# Designing a nanobody against a bacterial cupin domain

The target is a bacterial cupin type-2 domain-containing protein, and the sequence here may be just one domain of it. The binding site is a patch of strands bordered by loops. The binder is a 112-residue nanobody.

Target sequence: MSHKTDAVLLQPSQMKERIPGPGGERFHIGLLRGELQVELYVPENEDLQKPHSRDECYVVIQGSGRFVMGDQIVPFEAGDFLFVPAGMEHRFIDFGDRLEAWVIFYGPEGGG

Starting nanobody: EVQLVESGGGLVQAGGSLRLSCVASGIIIEDDSMAWYRQPPGNERDWVATIKKEKLKYADSVKGRFTVSRDNAKNTLYLQMNSLEPEDTATYYCWDNFRRIWGQGTLVTVSS

Co-folded model of the target and the binder:
Amino acid sequence: MSHKTDAVLLQPSQMKERIPGPGGERFHIGLLRGELQVELYVPENEDLQKPHSRDECYVVIQGSGRFVMGDQIVPFEAGDFLFVPAGMEHRFIDFGDRLEAWVIFYGPEGGG
Amino acid sequence: EVQLVESGGGLVQAGGSLRLSCVASGIIIEDDSMAWYRQPPGNERDWVATIKKEKLKYADSVKGRFTVSRDNAKNTLYLQMNSLEPEDTATYYCWDNFRRIWGQGTLVTVSS
Repeated sequence: MSHKTDAVLLQPSQMKERIPGPGGERFHIGLLRGELQVELYVPENEDLQKPHSRDECYVVIQGSGRFVMGDQIVPFEAGDFLFVPAGMEHRFIDFGDRLEAWVIFYGPEGGG
Repeated sequence: EVQLVESGGGLVQAGGSLRLSCVASGIIIEDDSMAWYRQPPGNERDWVATIKKEKLKYADSVKGRFTVSRDNAKNTLYLQMNSLEPEDTATYYCWDNFRRIWGQGTLVTVSS
């Protein structure tokens, strides 16, 4: 990402046109600025993600199911906000094929 | 601690070759979808190549000139860059798709 200080509007419908990514990725990075990274995440069938090195937030746009966060499993639905600290095991489960979520990584490696 | 550390960048004449390395620590990358990206000065970070166990994929601009590979015994991702052009000048980043971890980058400058 460039150093420009432009404001941006990120629309899920337009970002989904870039999913799957060129390597088959089920996400698209829409903003990468310093310690901030924003993605649209559209997992399919199963969520294969592994623990991330930074703190992260999810904002569920569409879909419902359950979410594994460390030792807990919680239900979620569209509109819900999820916080996962750096290094914690997490993944969406039982979600079908309509899950869309914003993912926001922020702050330092290893978390705050 | 989890890190991806790139090396092997430098100044090279057009037509030359470089081999970039990305050593992973704190994680095992053997089963992960791994990629190389590059960021030309003043521009956005662009996808270069992806390796996922059974498949290799390349951006059209590097196909036939670059080869991505992985040595699981050394927990290391490689990018062999041949027939370099000035347009290949960029900071090259290692990326783990499953863990959403960036390396710090290694600068490649291709002079004419």

Numbering runs sequentially along each chain, with no antibody scheme. All structures and mutation effects here are inferred from computer predictions, not measured.

The target's strands present F27, I29, L32, Q37, E39, Y41 and F105. Around them lie a loop carrying P22, G23 and E25, another running from Q49 to R54, and R18 and E109. Each mutant is built on and compared with the template, meaning the best design so far.

## CDR3 at the strands and the K50 loop

R100->T is predicted to be detrimental to binding, relative to the starting template. The binder's R100 lies against the target's F27, E39, H52 and F105 and forms a salt bridge with E39. Threonine has neither the reach nor the charge for that, and the mutant cannot be reliably placed on the target.

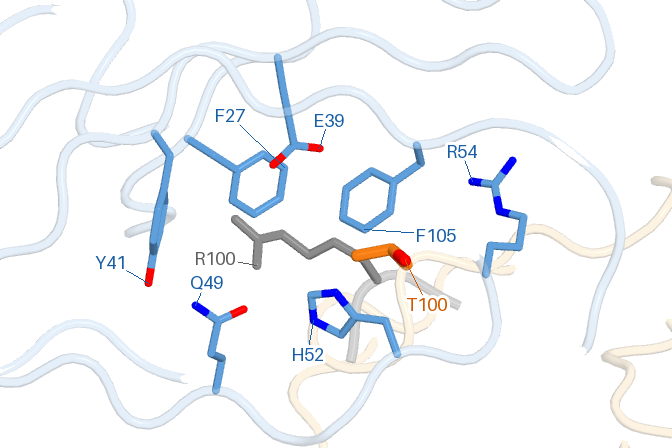
R100->T near the target's F27, E39, H52 and F105, with the old side chain gray, the new one orange and target residues blue. Throughout, dashed lines are the polar contacts of just the one model drawn; the description keeps to bonds found in a majority of the models.

Basically, R99->Q leaves predicted binding where it was. Glutamine still rests against the target's K50, without arginine's like charge beside it. Elsewhere, the binder's K57 trades its contact with target G23 for a hydrogen bond to the P22 backbone, and the binder's D32 stops packing against K50. Removing the charge brings no clear gain, so R99 stays.

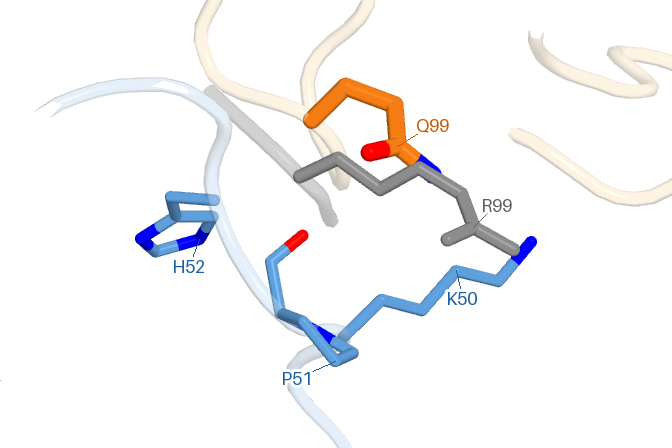
R99->Q beside the target's K50, P51 and H52.

R100->Y probably leaves the binder holding the target less tightly, according to the prediction. Again no dependable binding arrangement emerges. Tyrosine might seem a good partner for the target's F27 and F105, but it cannot form the E39 salt bridge. With both a small and a large neutral residue falling short, arginine's charge and flexible reach look important.

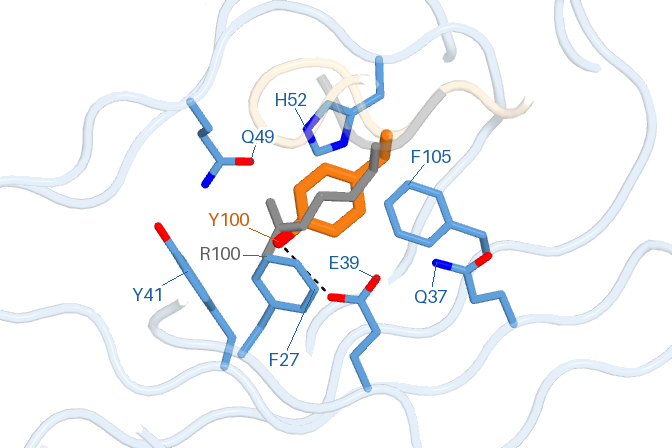
R100->Y among the target's F27, E39, Y41, H52 and F105.

I101->Q is expected to be beneficial for binding, relative to the template. Isoleucine merely leans on the target's S53, whereas glutamine hydrogen-bonds to it. An amide plausibly suits this polar edge of the site, and Q101 is carried forward.

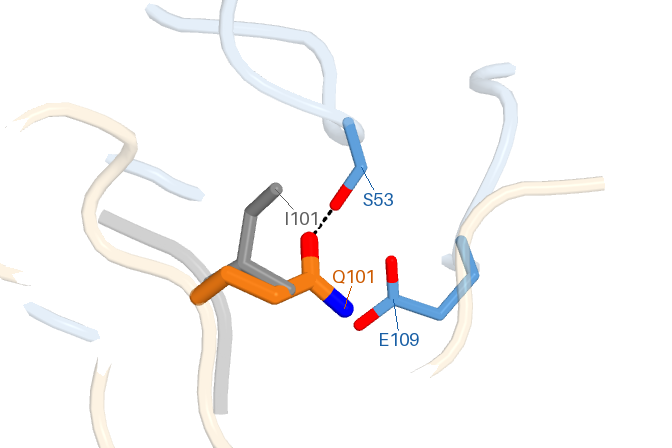
I101->Q with the target's S53 and E109.

## The P22 loop and the neighboring CDR3 contacts

T50->V pushes predicted binding upward and joins the template. The binder's threonine touches only G23 of the target, while valine also reaches P22. Swapping a hydroxyl for a methyl likely suits the nonpolar proline ring. Other contacts shift too: the binder's K57 and R100 gain hydrogen bonds to the target's P22 backbone and H52, respectively. Meanwhile, binder F98 loses its backbone bond to H52, R100 leaves target Y41, and binder D32 stops packing against target K50.

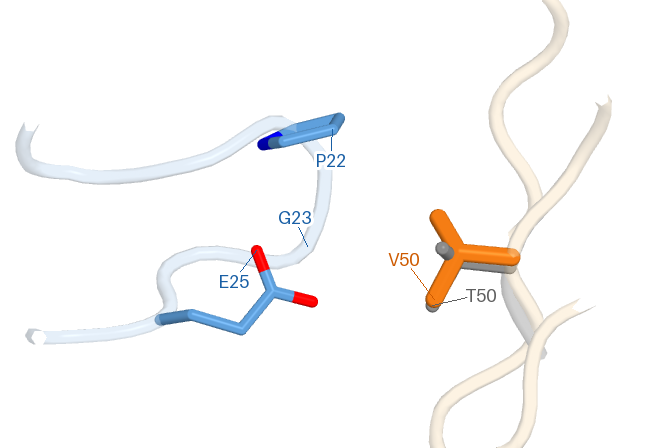
T50->V beside the target's P22, G23 and E25.

In the model, F98->D probably makes the binder grip more tightly, and it is kept. Both residues sit against the target's K50 and share a backbone-to-backbone hydrogen bond with it, so the contacts don't explain the gain. A negative charge near that lysine may help, although no salt bridge appears.

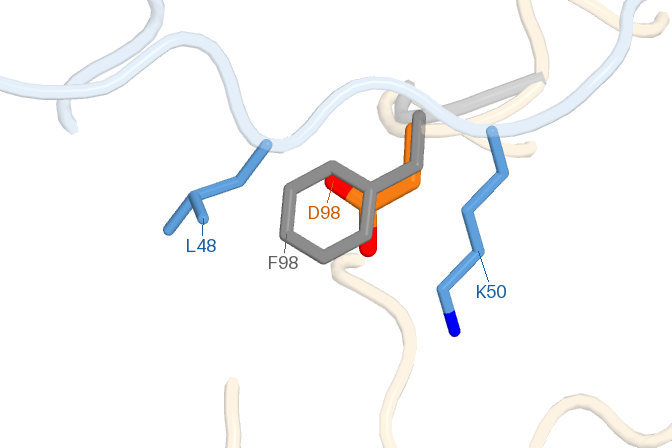
F98->D next to the target's L48 and K50.

Relative to the template, N97->Y is predicted to hurt binding. The binder's asparagine touches the target's E25 and F27 and hydrogen-bonds to E25. Tyrosine keeps both contacts but drops the bond. That loss seems to outweigh a new hydrogen bond from the binder's K52 to the target's G23 backbone.

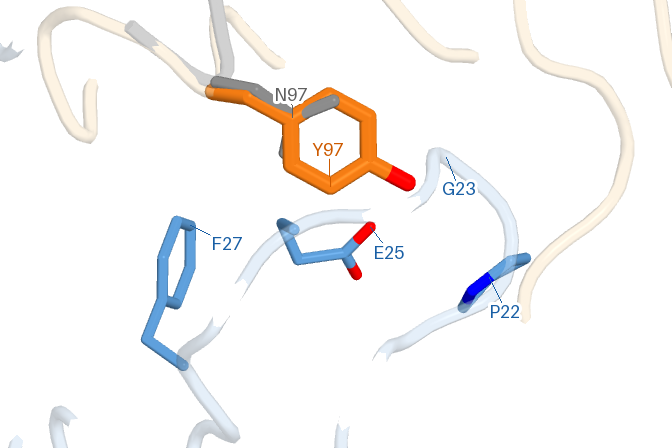
N97->Y with the target's P22, G23, E25 and F27.

K57->Y/R99->M moves computed binding upward, and both mutations enter the template. Y57 gives up lysine's hydrogen bond to the target's P22 backbone and instead lies against P22 and G23. M99 removes the positive charge beside the target's K50 and only grazes that loop. The binder also gains a salt bridge from D46 to target R18, plus hydrogen bonds from K52 to the target's G23 backbone and from the D98 backbone to target H52, while V50 loses touch with G23. This mutant cannot tell us how the two mutations share the credit.

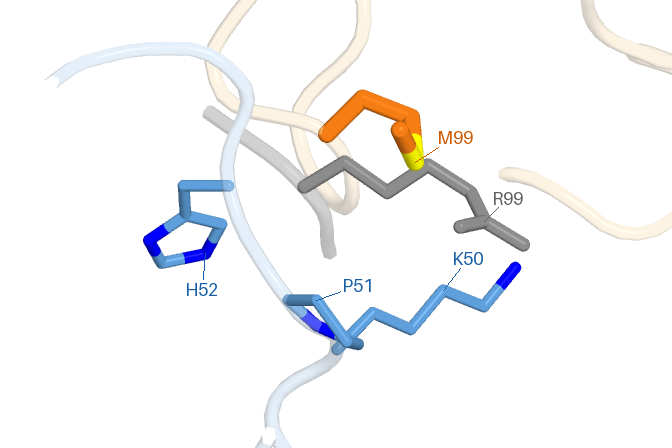
R99->M, one of the pair, beside the target's K50, P51 and H52.

## The binder's face toward K50

S33->T/D98->E is expected to leave the binder less tightly bound. Either residue at binder position 33 just brushes the target's E25, and E98 retains aspartate's contact with target K50 and backbone bond to H52. The binder's Q101 does lose a hydrogen bond it makes to target E109 in the template. Glutamate may be too long, but neither mutation is isolated, and both are dropped.

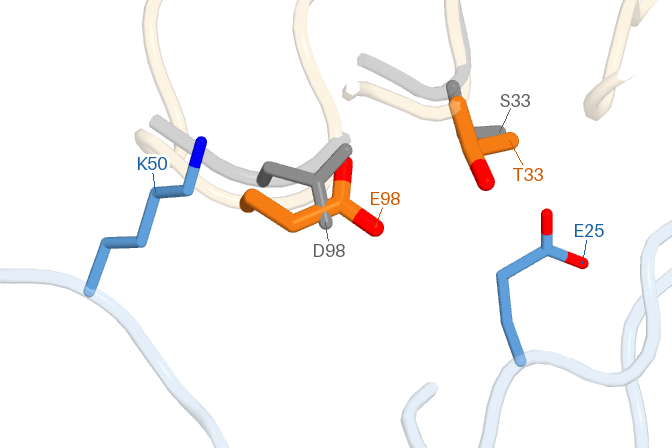
S33->T/D98->E with the target's E25 and K50.

D98->T is predicted to be strongly detrimental, relative to the template. Threonine still touches the target's K50, but the backbone bond to H52 disappears. The binder's R100 also loses its H52 hydrogen bond, and N97 no longer packs against target E25. Losing the charge and adding a branch near the backbone may unsettle this whole stretch of CDR3.

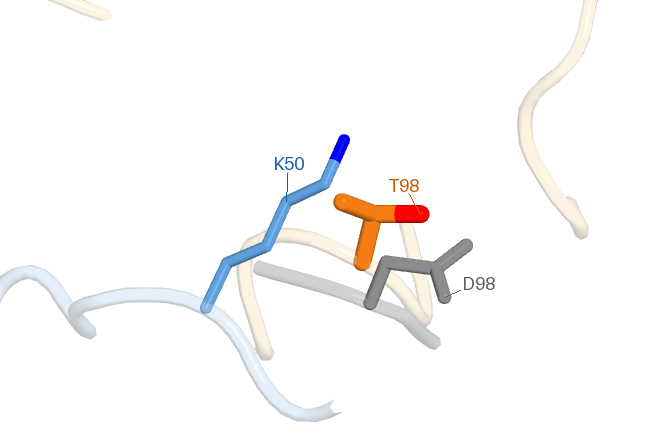
D98->T against the target's K50.

## The CDR2 and CDR3 edges

Basically, Y57->L pushes modelled binding downward. Tyrosine covers the target's P22 and G23, which leucine hardly reaches, and the binder's N97 slips off target F27. A flat ring seems to fit this proline-glycine surface better than a branched aliphatic chain.

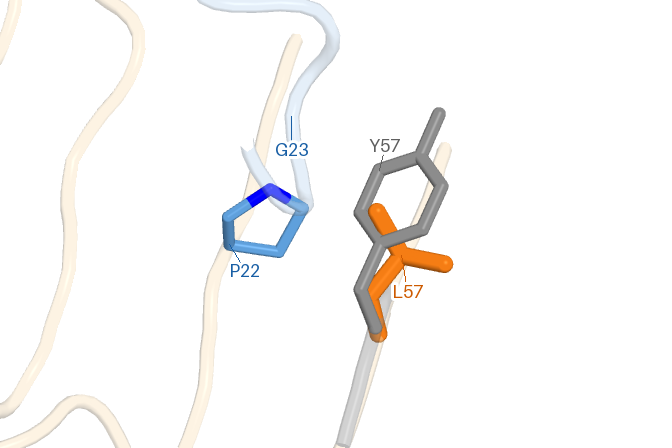
Y57->L over the target's P22 and G23.

Q101->I probably leaves binding about as tight as before, going by the prediction. Restoring isoleucine removes hydrogen bonds to the target's S53 and E109 and leaves almost no contact there. Glutamine's earlier advantage may therefore depend on the surrounding sequence, and those bonds look dispensable here. The template keeps Q101.

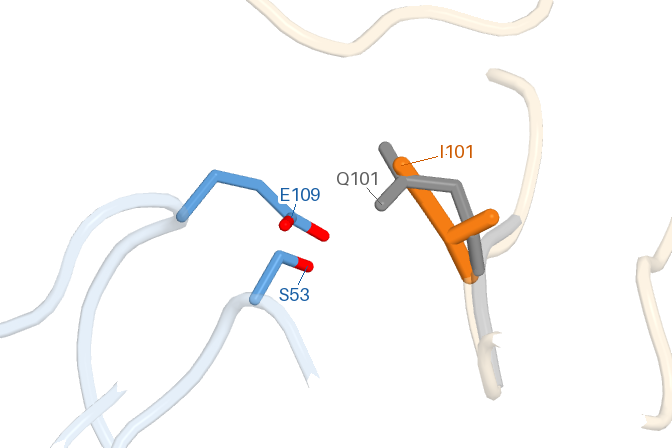
Q101->I near the target's S53 and E109.

Y57->W is expected to be neutral for binding, relative to the template. Tryptophan covers the target's P22 and G23 as tyrosine does, and adds a hydrogen bond to the P22 backbone without clear benefit. Together with the leucine result, this suggests aromatic packing is what counts. Y57 stays.

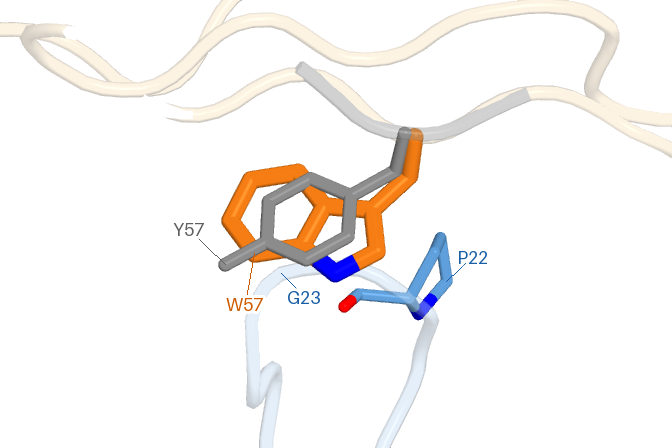
Y57->W over the target's P22 and G23.

M99->T sends predicted binding downward. Methionine only skims the target's K50 through S53, and threonine skims the same stretch minus K50, so contacts explain little. Arginine, glutamine and methionine are all long and unbranched near the backbone, and threonine's branch may suit the CDR3 conformation less well.

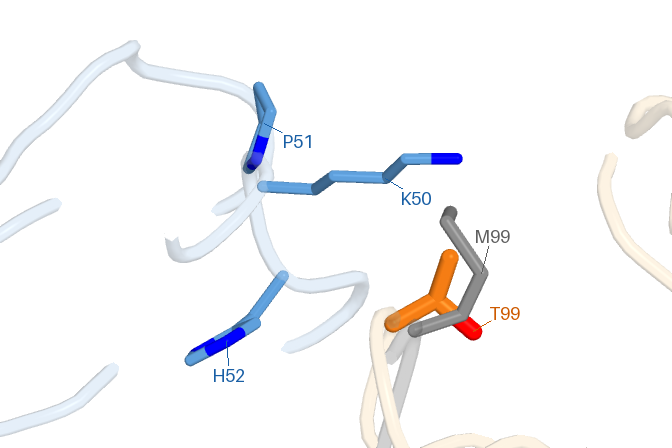
M99->T beside the target's K50, P51 and H52.

D98->R/M99->I is predicted to leave the binder far less tightly bound. The template's contact between D98 and the target's K50, and its backbone bond to H52, give way to a complex too uncertain to interpret. Arginine would put a positive charge by K50, and isoleucine branches as threonine does. Either or both could be responsible.

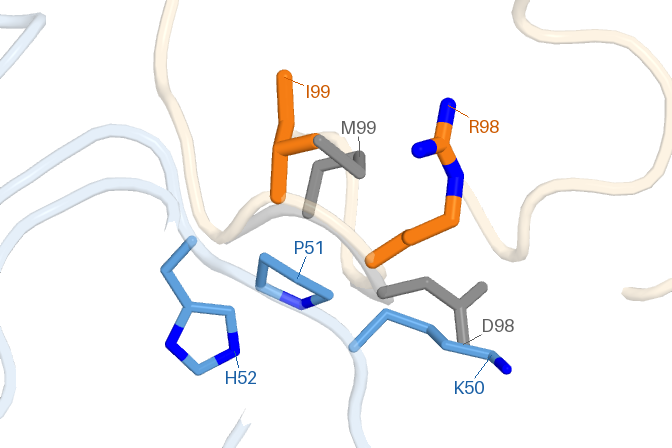
D98->R/M99->I near the target's K50, P51 and H52.

## Polar contacts with G23, E25 and K50

Relative to the template, K52->L is computed to be detrimental to binding. The binder's lysine donates a hydrogen bond to the target's G23 backbone, which leucine cannot do and scarcely approaches. The bond between the binder's D98 backbone and target H52 also goes. A long donor seems useful here.

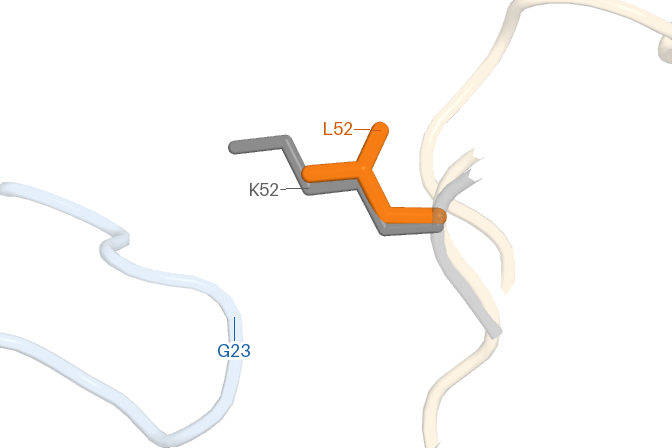
K52->L next to the target's G23.

N97->L lowers predicted binding. Leucine stays against the target's E25 but loses the hydrogen bond and the contact with F27. The binder's W95 also leaves F27, and Q101 loses its bonds to target S53 and E109, merely resting on S53. Tyrosine and leucine both forfeit the E25 bond, which points to asparagine's small amide as the valuable feature.

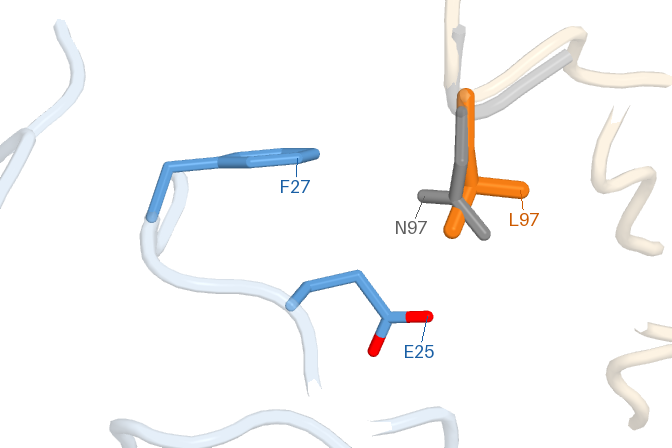
N97->L with the target's E25 and F27.

D32->H is expected to leave the binder holding on about as tightly, so D32 remains. Histidine loses the salt bridge to the target's K50 and makes little contact. The binder's D98 and Q101 also lose hydrogen bonds to target H52 and E109, and R100 packs less against E39. These losses don't explain the unchanged outcome, but the D32 salt bridge appears optional.

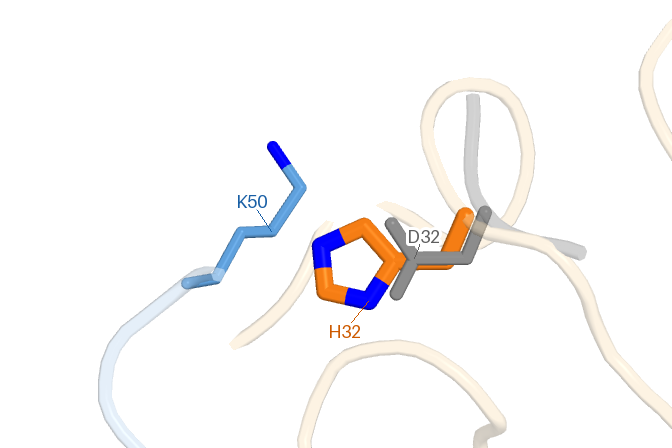
D32->H beside the target's K50.

## What this target wants from a binder

The best design carries T50->V/K57->Y/F98->D/R99->M/I101->Q. Its interface is confidently modelled, and it is predicted to bind far better than the starting nanobody.

Final nanobody: EVQLVESGGGLVQAGGSLRLSCVASGIIIEDDSMAWYRQPPGNERDWVAVIKKEKLYYADSVKGRFTVSRDNAKNTLYLQMNSLEPEDTATYYCWDNDMRQWGQGTLVTVSS

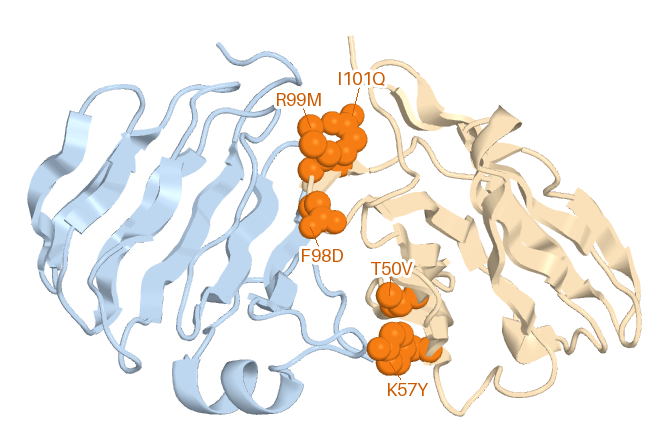
The final complex, with the target pale blue, the binder pale orange and side chains that differ from the start as orange spheres.

The predictions favor a CDR3 built around N97, D98 and R100. Arginine at 100 spans the target's F27, H52 and F105 and pairs with E39. Asparagine at 97 hydrogen-bonds to target E25, and a short acid at 98 sits by target K50.

Against the target's P22 and G23, they favor a small nonpolar valine at binder position 50, a lysine donor at 52 and an aromatic ring at 57. The binder's W47, W95 and W102 also pack against the target, but their importance is untested. Binder positions 32 and 101 look more forgiving, and position 99 seems to prefer a long side chain, charged or not.

The predictions argue against neutral replacements for the binder's R100, larger hydrophobic residues at 97, threonine at 98 or 99, and leucine at 52 or 57. Glutamate or arginine at 98 is suspect too, though each appears only alongside another mutation.